# Shaping a nanobody against FliL

Picture a methionine on a helix, its flexible, oily side chain within reach of a binder. It belongs to our target, the flagellar protein FliL from Methylococcaceae, at a site that also takes in a strand and nearby loops.

Here is the target: MRLSVLLLSFLLMSSWAYANEGSSSGEGGMEYLEITPKITVNLAEPRSYLLVNVQLLAEGPKAVEKLKKHMPAIKHELIMLLSGRSTDSIQTMEQREALRKETAAAIKKTLEHYEDSDGFRDAFFSEFLINY

And here is the starting nanobody: QVQLVESGGGLVQAGGSLRLSCAASGSIFDISQMGWYRQAPGKQREVVATSGYSGRIYYADSVKGRFTISRDNDKNTVDLQMNNLKPEDTADYYCRADAISEDGLITEYWGQGTQVTVSS

Modelled complex:
């Protein structure tokens, strides 16, 4: 009984979350929207690159729709922001946290340009890989 | 397609100055970074200086205080002012630009190089 209920709840929640990628179920609900594909940019050092997986935090289904609408502009801004940094400028936790805050601010500014920033809350790196 | 045209290389005595220029032309949407790289005989290509679109600048430690990079985003040009040149600055200097397509793909472009020779 408990296991069957948990499995059904898990499957329904998983299906609901997947089915609602384009339309969130709750008006005040917080959702993560992943930027896909992962962002890869060249760093300053030859043959070095940064790979990041960016998660966008949005409140409500309208905010999620606006993020999807403006995804090309958001990706472009992030590539411009992240490209050409030296590897030693993105090593420490403080440097990466500063970069995360700068990333969230750049996304908010992009959305404000289109008057579509309401409900965007934050951005996070779920992957941060420097490759030589 | 993007083409990079470099100029300004040559022979100079130690302590002297040169200015390198690079212009990007062709089918350009946006350039996320431009920079100067160099390769001495028998060595790997190394970064000298880069300039990001938003004005972020990086210099290799070996050139800090002597070299100055400047970028004009409207003309898609990048210049390298090289002062107090040393024999160890002798190399082929290459311009690089990373161009972004409208679908977010990055392509790096390189110039043909310009030779800088610093005699003692």
């Amino acid at each position: 009984m408990r296991l069957s209920v948990l499995l059904l709840s898990f499957l329904l929640m998983s299906s609901w979350a997947y089915a609602n990628e384009g339309s969130s179920s709750g008006e005040g609900g917080m959702e993560y929207l992943e930027i896909t594909p992962k962002i890869t940019v060249n760093l300053a050092e030859p043959r070095s690159y940064l790979l990041v997986n960016v998660q966008l935090l949005a409140e409500g289904p309208k905010a999620v729709e606006k993020l999807k609408k403006h995804m090309p502009a958001i990706k472009h801004e992030l590539i411009m922001l992240l490209s050409g940094r030296s590897t030693d400028s993105i090593q420490t936790m403080e440097q990466r946290e500063a970069l995360r805050k700068e990333t969230a601010a750049a996304i908010k500014k992009t959305l404000e340009h289109y008057e579509d920033s309401d409900g965007f809350r934050d951005a996070f790196f779920s992957e941060f890989l420097i490759n030589y | 397609q993007v083409q990079l045209v470099e100029s300004g290389g040559g022979l100079v005595q130690a302590g002297g100055s040169l200015r390198l220029s690079c212009a990007a032309s062709g089918s350009i949407f946006d350039i996320s970074q431009m920079g100067w790289y160099r390769q001495a005989p028998g060595k790997q290509r190394e970064v000298v200086a880069t300039s990001g679109y938003s004005g972020r600048i990086y210099y290799a430690d070996s050139v800090k205080g002597r070299f100055t990079i400047s970028r004009d985003n409207d003309k898609n040009t990048v210049d390298l002012q090289m002062n107090n040149l040393k024999p160890e600055d002798t190399a082929d200097y290459y311009c690089r630009a990373d161009a972004i397509s409208e679908d977010g793909l990055i392509t790096e472009y390189w110039g043909q190089g310009t030779q800088v020779t610093v005699s003692s």

Numbering runs sequentially along each chain, without an antibody scheme. Nobody has measured binding here; every structure and outcome is a computed prediction.

That methionine is Met80, and the binder's Asp30, Ser32, Tyr53 and Ile100 start out against it. Each candidate is built from the running best and compared with it.

## Tyrosine 58 to lysine

Predicted affinity after tyrosine 58 to lysine stands below that of the running best. In the binder's CDR2, the tyrosine rests on the target's Ala44 and Ser86. The lysine candidate cannot be placed reliably, so we can only suspect that a flexible, charged chain replaces the ring poorly. We keep tyrosine.

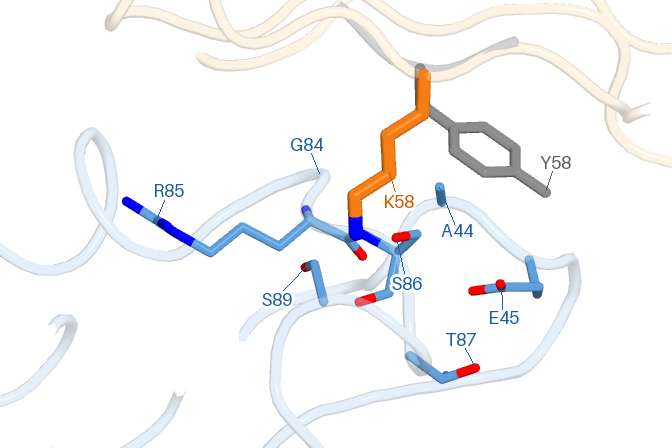
Tyrosine 58 to lysine, laid onto the earlier pose near Ala44 and Ser86, with the old side chain gray, the new one orange and target residues blue. These views use one predicted model apiece and draw its polar contacts as dashes; some don't hold up in repeat predictions, and the text doesn't count them.

## Threonine 50 to alanine

Changing threonine 50 to alanine brings a large improvement in predicted engagement. This CDR2 threonine presses on the target's Ala44, whereas alanine only grazes Ala44 and Gly84. Elsewhere, the binder's Gln33 gains a hydrogen bond to the target's Leu43 backbone, while its Val47 leaves Ala44 and its Glu108 loses a bond to Asn42. Perhaps less bulk lets the surfaces settle together. The alanine carries forward.

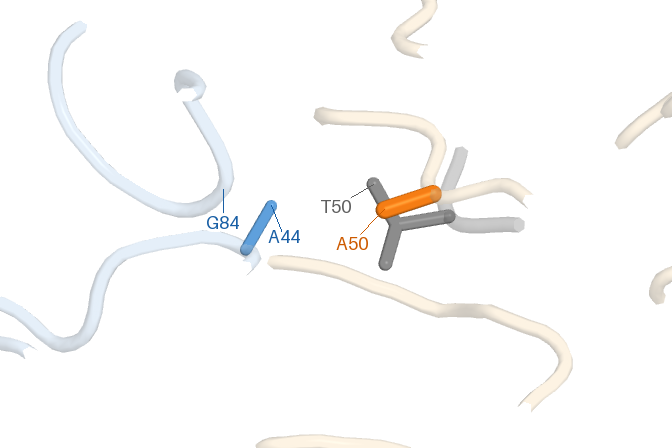
Threonine 50 to alanine, beside the target's Ala44 and Gly84.

## Serine 32 to alanine and glutamine 33 to serine

Carrying serine 32 to alanine and glutamine 33 to serine, both in CDR1, the binder is predicted to bind better than the running best. Ala32 nestles against the target's Met80, which serine now only brushes. Ser33 gives up glutamine's hydrogen bonds to the target's Asn42 and Leu43 backbone, and the binder's Val47 returns to Ala44. A methyl group suits methionine, but we cannot divide the credit. Both substitutions stay.

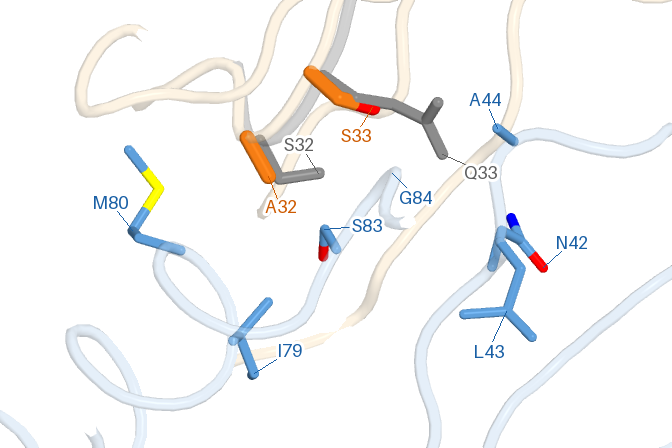
Serine 32 to alanine and glutamine 33 to serine, with the target's Asn42, Leu43, Met80 and Gly84.

## Aspartate 98 to leucine

Aspartate 98 to leucine is strongly unfavorable for predicted binding. The CDR3 aspartate lies against the target's Asn42. With leucine, no trustworthy pose emerges, so there are no new contacts to explain the loss. The running best stands.

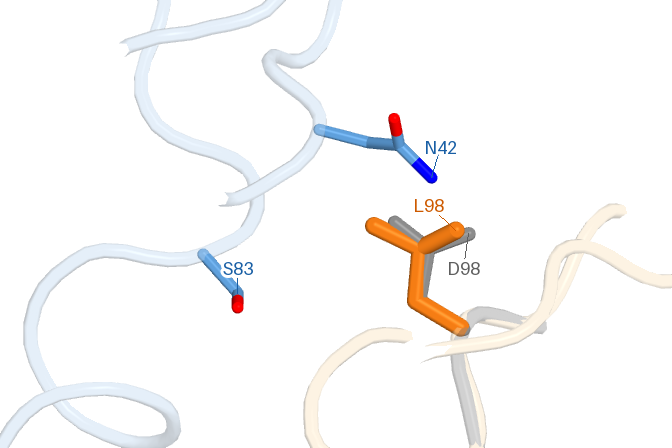
Aspartate 98 to leucine, laid onto the earlier pose near the target's Asn42 and Ser83.

## Aspartate 30 to glutamate

Computed affinity after aspartate 30 to glutamate falls below that of the running best. Either acid, in CDR1, hydrogen-bonds to the target's His76 and touches Met80, but the binder's Ala32 now loses its hold on Met80. The extra carbon may nudge the loop away. Aspartate remains.

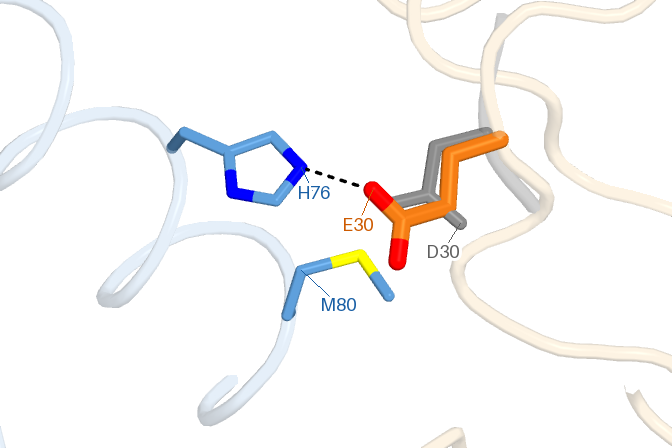
Aspartate 30 to glutamate, with the target's His76 and Met80.

## Phenylalanine 29 to histidine

The predicted outcome of phenylalanine 29 to histidine is a large loss of engagement. This CDR1 phenylalanine scarcely reaches the target's His76, yet the histidine candidate has no dependable pose. So faint a contact does not explain the result. We keep phenylalanine.

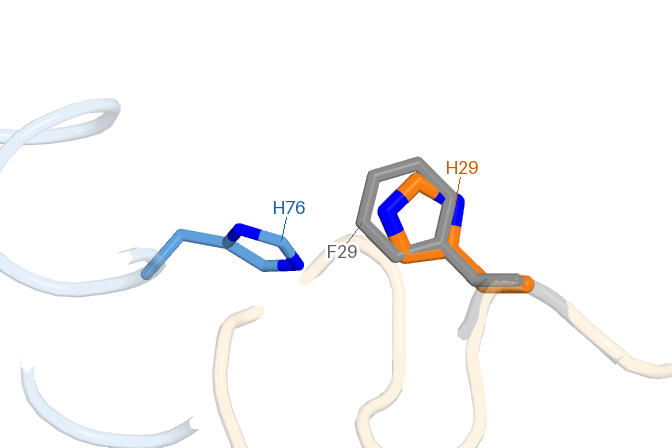
Phenylalanine 29 to histidine, laid onto the earlier pose near the target's His76.

## Glycine 104 to leucine

With glycine 104 to leucine, the binder is expected to bind better than the running best. Glycine, in CDR3, merely skims the target's Ile79. Leucine reaches Lys75 and His76 on the same helix, where the lysine's hydrocarbon stem and the histidine's ring plausibly offer it a surface to cover. It joins the running best.

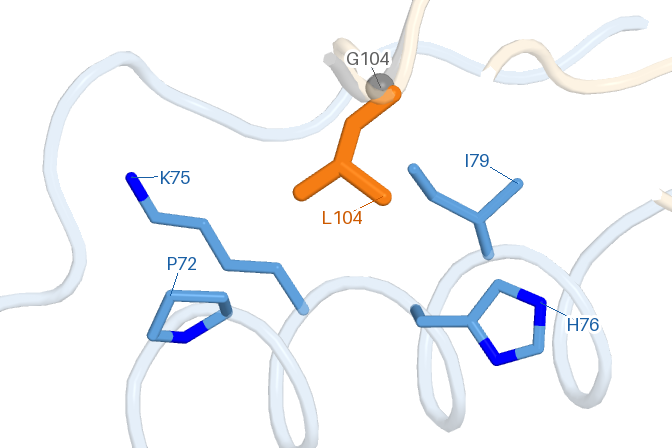
Glycine 104 to leucine, with the target's Pro72, Lys75, His76 and Ile79.

## Aspartate 98 to leucine, with Leu104 present

Aspartate 98 to leucine is now favorable for predicted binding. Aspartate's hydrogen bond to the target's Asn42 gives way to leucine packing on Asn42 and Ser83. The binder's Tyr53 also gains contact with the target's Glu77 and Leu81, including a hydrogen bond to Glu77.

Notice that only Leu104 separates this candidate from the earlier attempt. It may steady CDR3 enough for packing to replace a polar contact. We carry Leu98 forward.

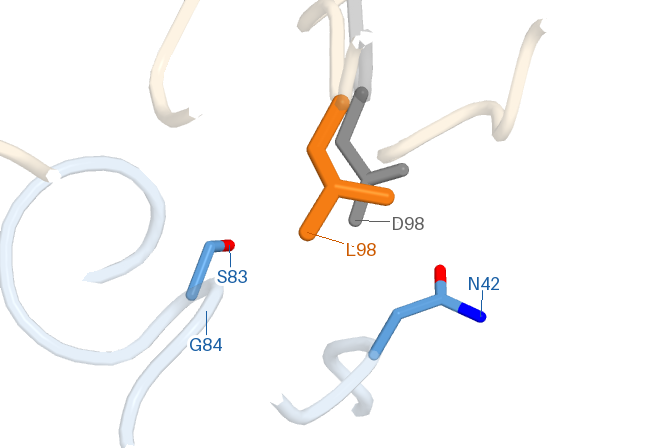
Aspartate 98 to leucine, with the target's Asn42, Ser83 and Gly84.

## Isoleucine 100 to leucine and glutamate 108 to asparagine

Modelled affinity after isoleucine 100 to leucine and glutamate 108 to asparagine stands far below that of the running best. Both CDR3 positions keep their target partners: His76 and Ile79 for residue 100, and a glancing touch on Asn42 for residue 108. However, the binder's Leu104 loses contact with the target's Pro72. The loop may shift, though we cannot blame either substitution alone. Neither is kept.

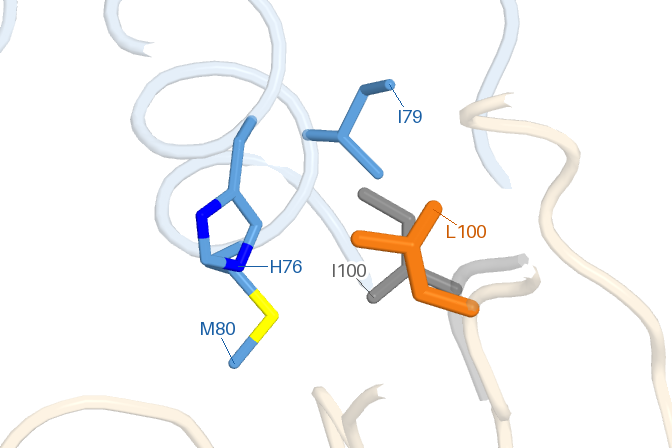
Isoleucine 100 to leucine, with the target's His76, Ile79 and Met80.

## Isoleucine 106 to histidine

For predicted engagement, isoleucine 106 to histidine is a loss. In CDR3, isoleucine leans on the target's Ile79; histidine reaches Val41 and Asn42 as well. Wider contact evidently isn't enough, perhaps because a polar ring is a poor match for valine and isoleucine. Ile106 stays.

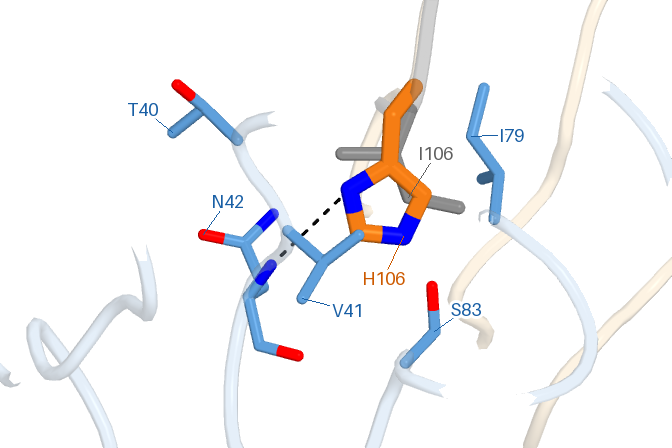
Isoleucine 106 to histidine, with the target's Val41, Asn42 and Ile79.

## Phenylalanine 29 to glutamine

Carrying phenylalanine 29 to glutamine, the binder is predicted to bind much like the running best. The faint touch on the target's His76 disappears, and nothing lasting replaces it. That contact seems dispensable, which leaves the histidine result unexplained. The running best is unchanged.

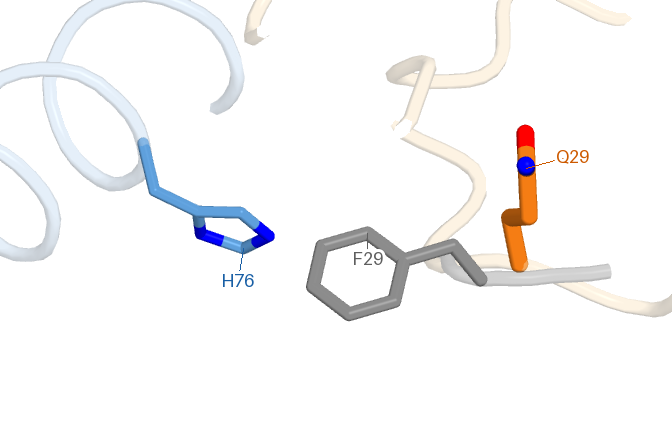
Phenylalanine 29 to glutamine, near the target's His76.

## Leucine 98 to tyrosine

Leucine 98 to tyrosine is strongly unfavorable for computed binding. Tyrosine still meets the target's Asn42, trades Ser83 for Gly84 and hydrogen-bonds to the Leu43 backbone. But the binder's Tyr53 loses its bond to Glu77 and its packing on Glu77 and Leu81. The bulky ring may tilt the binder off that part of the helix. Leucine remains.

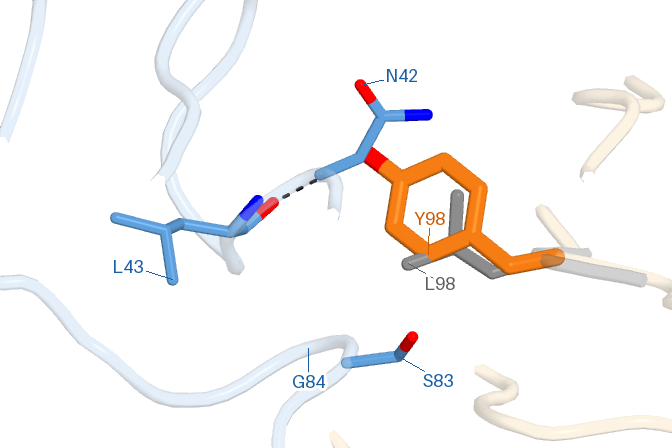
Leucine 98 to tyrosine, with the target's Asn42, Leu43, Ser83 and Gly84.

## Tyrosine 53 to phenylalanine

Predicted affinity after tyrosine 53 to phenylalanine stands about level with that of the running best. Removing this CDR2 hydroxyl removes the hydrogen bond to the target's Glu77, but the ring still covers Glu77, Met80 and Leu81. The packing appears to matter more than the bond. We stay with tyrosine.

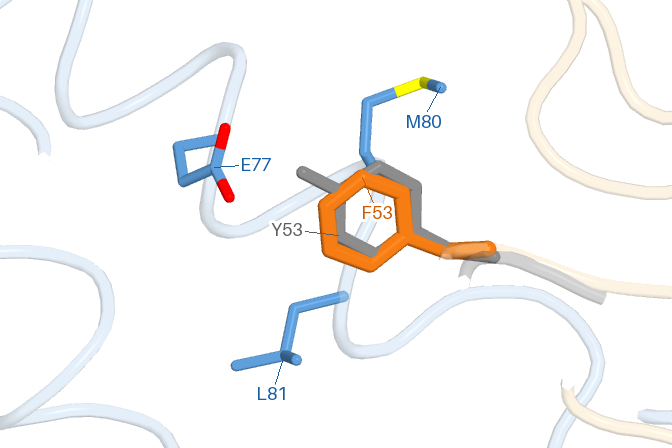
Tyrosine 53 to phenylalanine, with the target's Glu77, Met80 and Leu81.

## Tyrosine 58 to phenylalanine

Tyrosine 58 to phenylalanine brings essentially no change in predicted engagement. Either ring rests on the target's Ser86. Together with the lysine result, this suggests that the ring is useful and the hydroxyl optional. Tyrosine is retained.

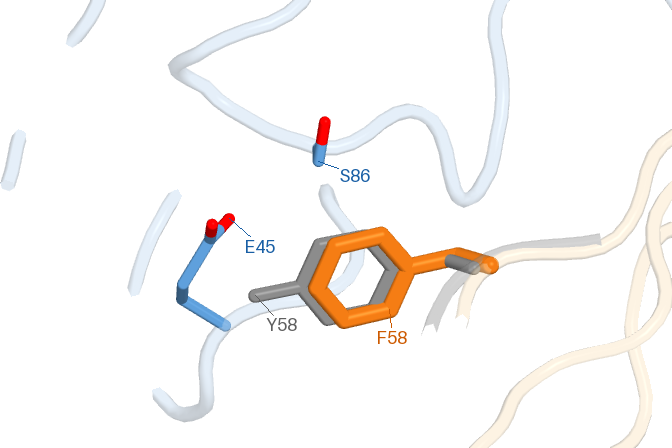
Tyrosine 58 to phenylalanine, with the target's Glu45 and Ser86.

## Phenylalanine 29 to tryptophan

With phenylalanine 29 to tryptophan, the binder is expected to bind like the running best. Phenylalanine just brushes the target's His76, and the larger ring finds no consistent partner, so added size seems to buy nothing. Phenylalanine stays.

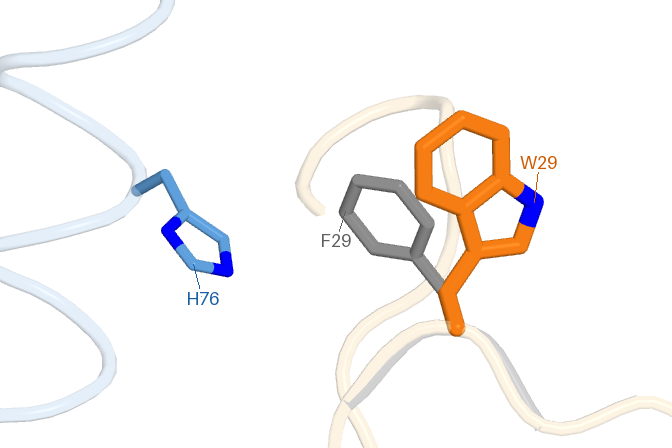
Phenylalanine 29 to tryptophan, near the target's His76.

## The resulting design and what FliL wants

The best design overall carries Ala32, Ser33, Ala50, Leu98 and Leu104. It has a confidently modelled interface and is predicted to bind far better than the starting nanobody.

Here is its sequence: QVQLVESGGGLVQAGGSLRLSCAASGSIFDIASMGWYRQAPGKQREVVAASGYSGRIYYADSVKGRFTISRDNDKNTVDLQMNNLKPEDTADYYCRALAISEDLLITEYWGQGTQVTVSS

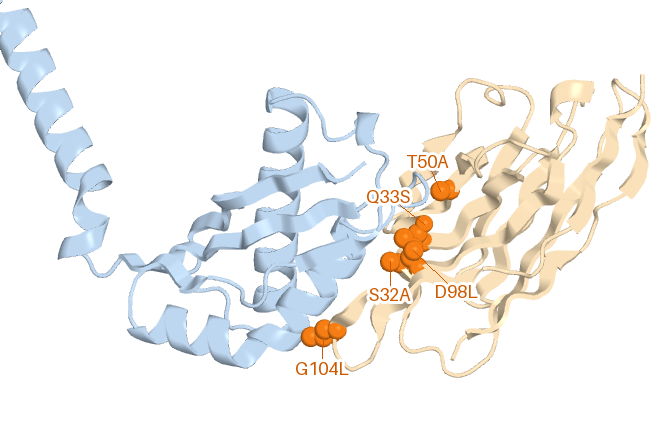
The final complex, with the target pale blue, the binder pale orange and side chains that differ from the start as orange spheres.

So what do the predictions favor? Along the target's helix, mostly nonpolar packing: the binder's Leu104 on Pro72, Lys75 and His76, Ile100 and Ile106 on Ile79, and Ala32 and an aromatic ring at 53 on Met80. Beside them, the short Asp30 is preferred to glutamate.

Toward the target's strand and loops, they favor a small residue at binder position 50, a ring at 58, and leucine at 98 provided Leu104 is present. Ser33 is supported only together with Ala32. Polar anchors remain, though no substitution probes them: the binder's Tyr37, Arg56 and Arg96 hydrogen-bond to the target's backbone, and its Gln44 to the target's Arg47.

The predictions disfavor lysine at binder position 58, tyrosine at 98, histidine at 106, and Leu100 paired with Asn108. Position 29 tolerates glutamine and tryptophan, although histidine fares badly in an earlier design. Above all, they favor side chains that fit without disturbing contacts elsewhere, even at the price of a hydrogen bond.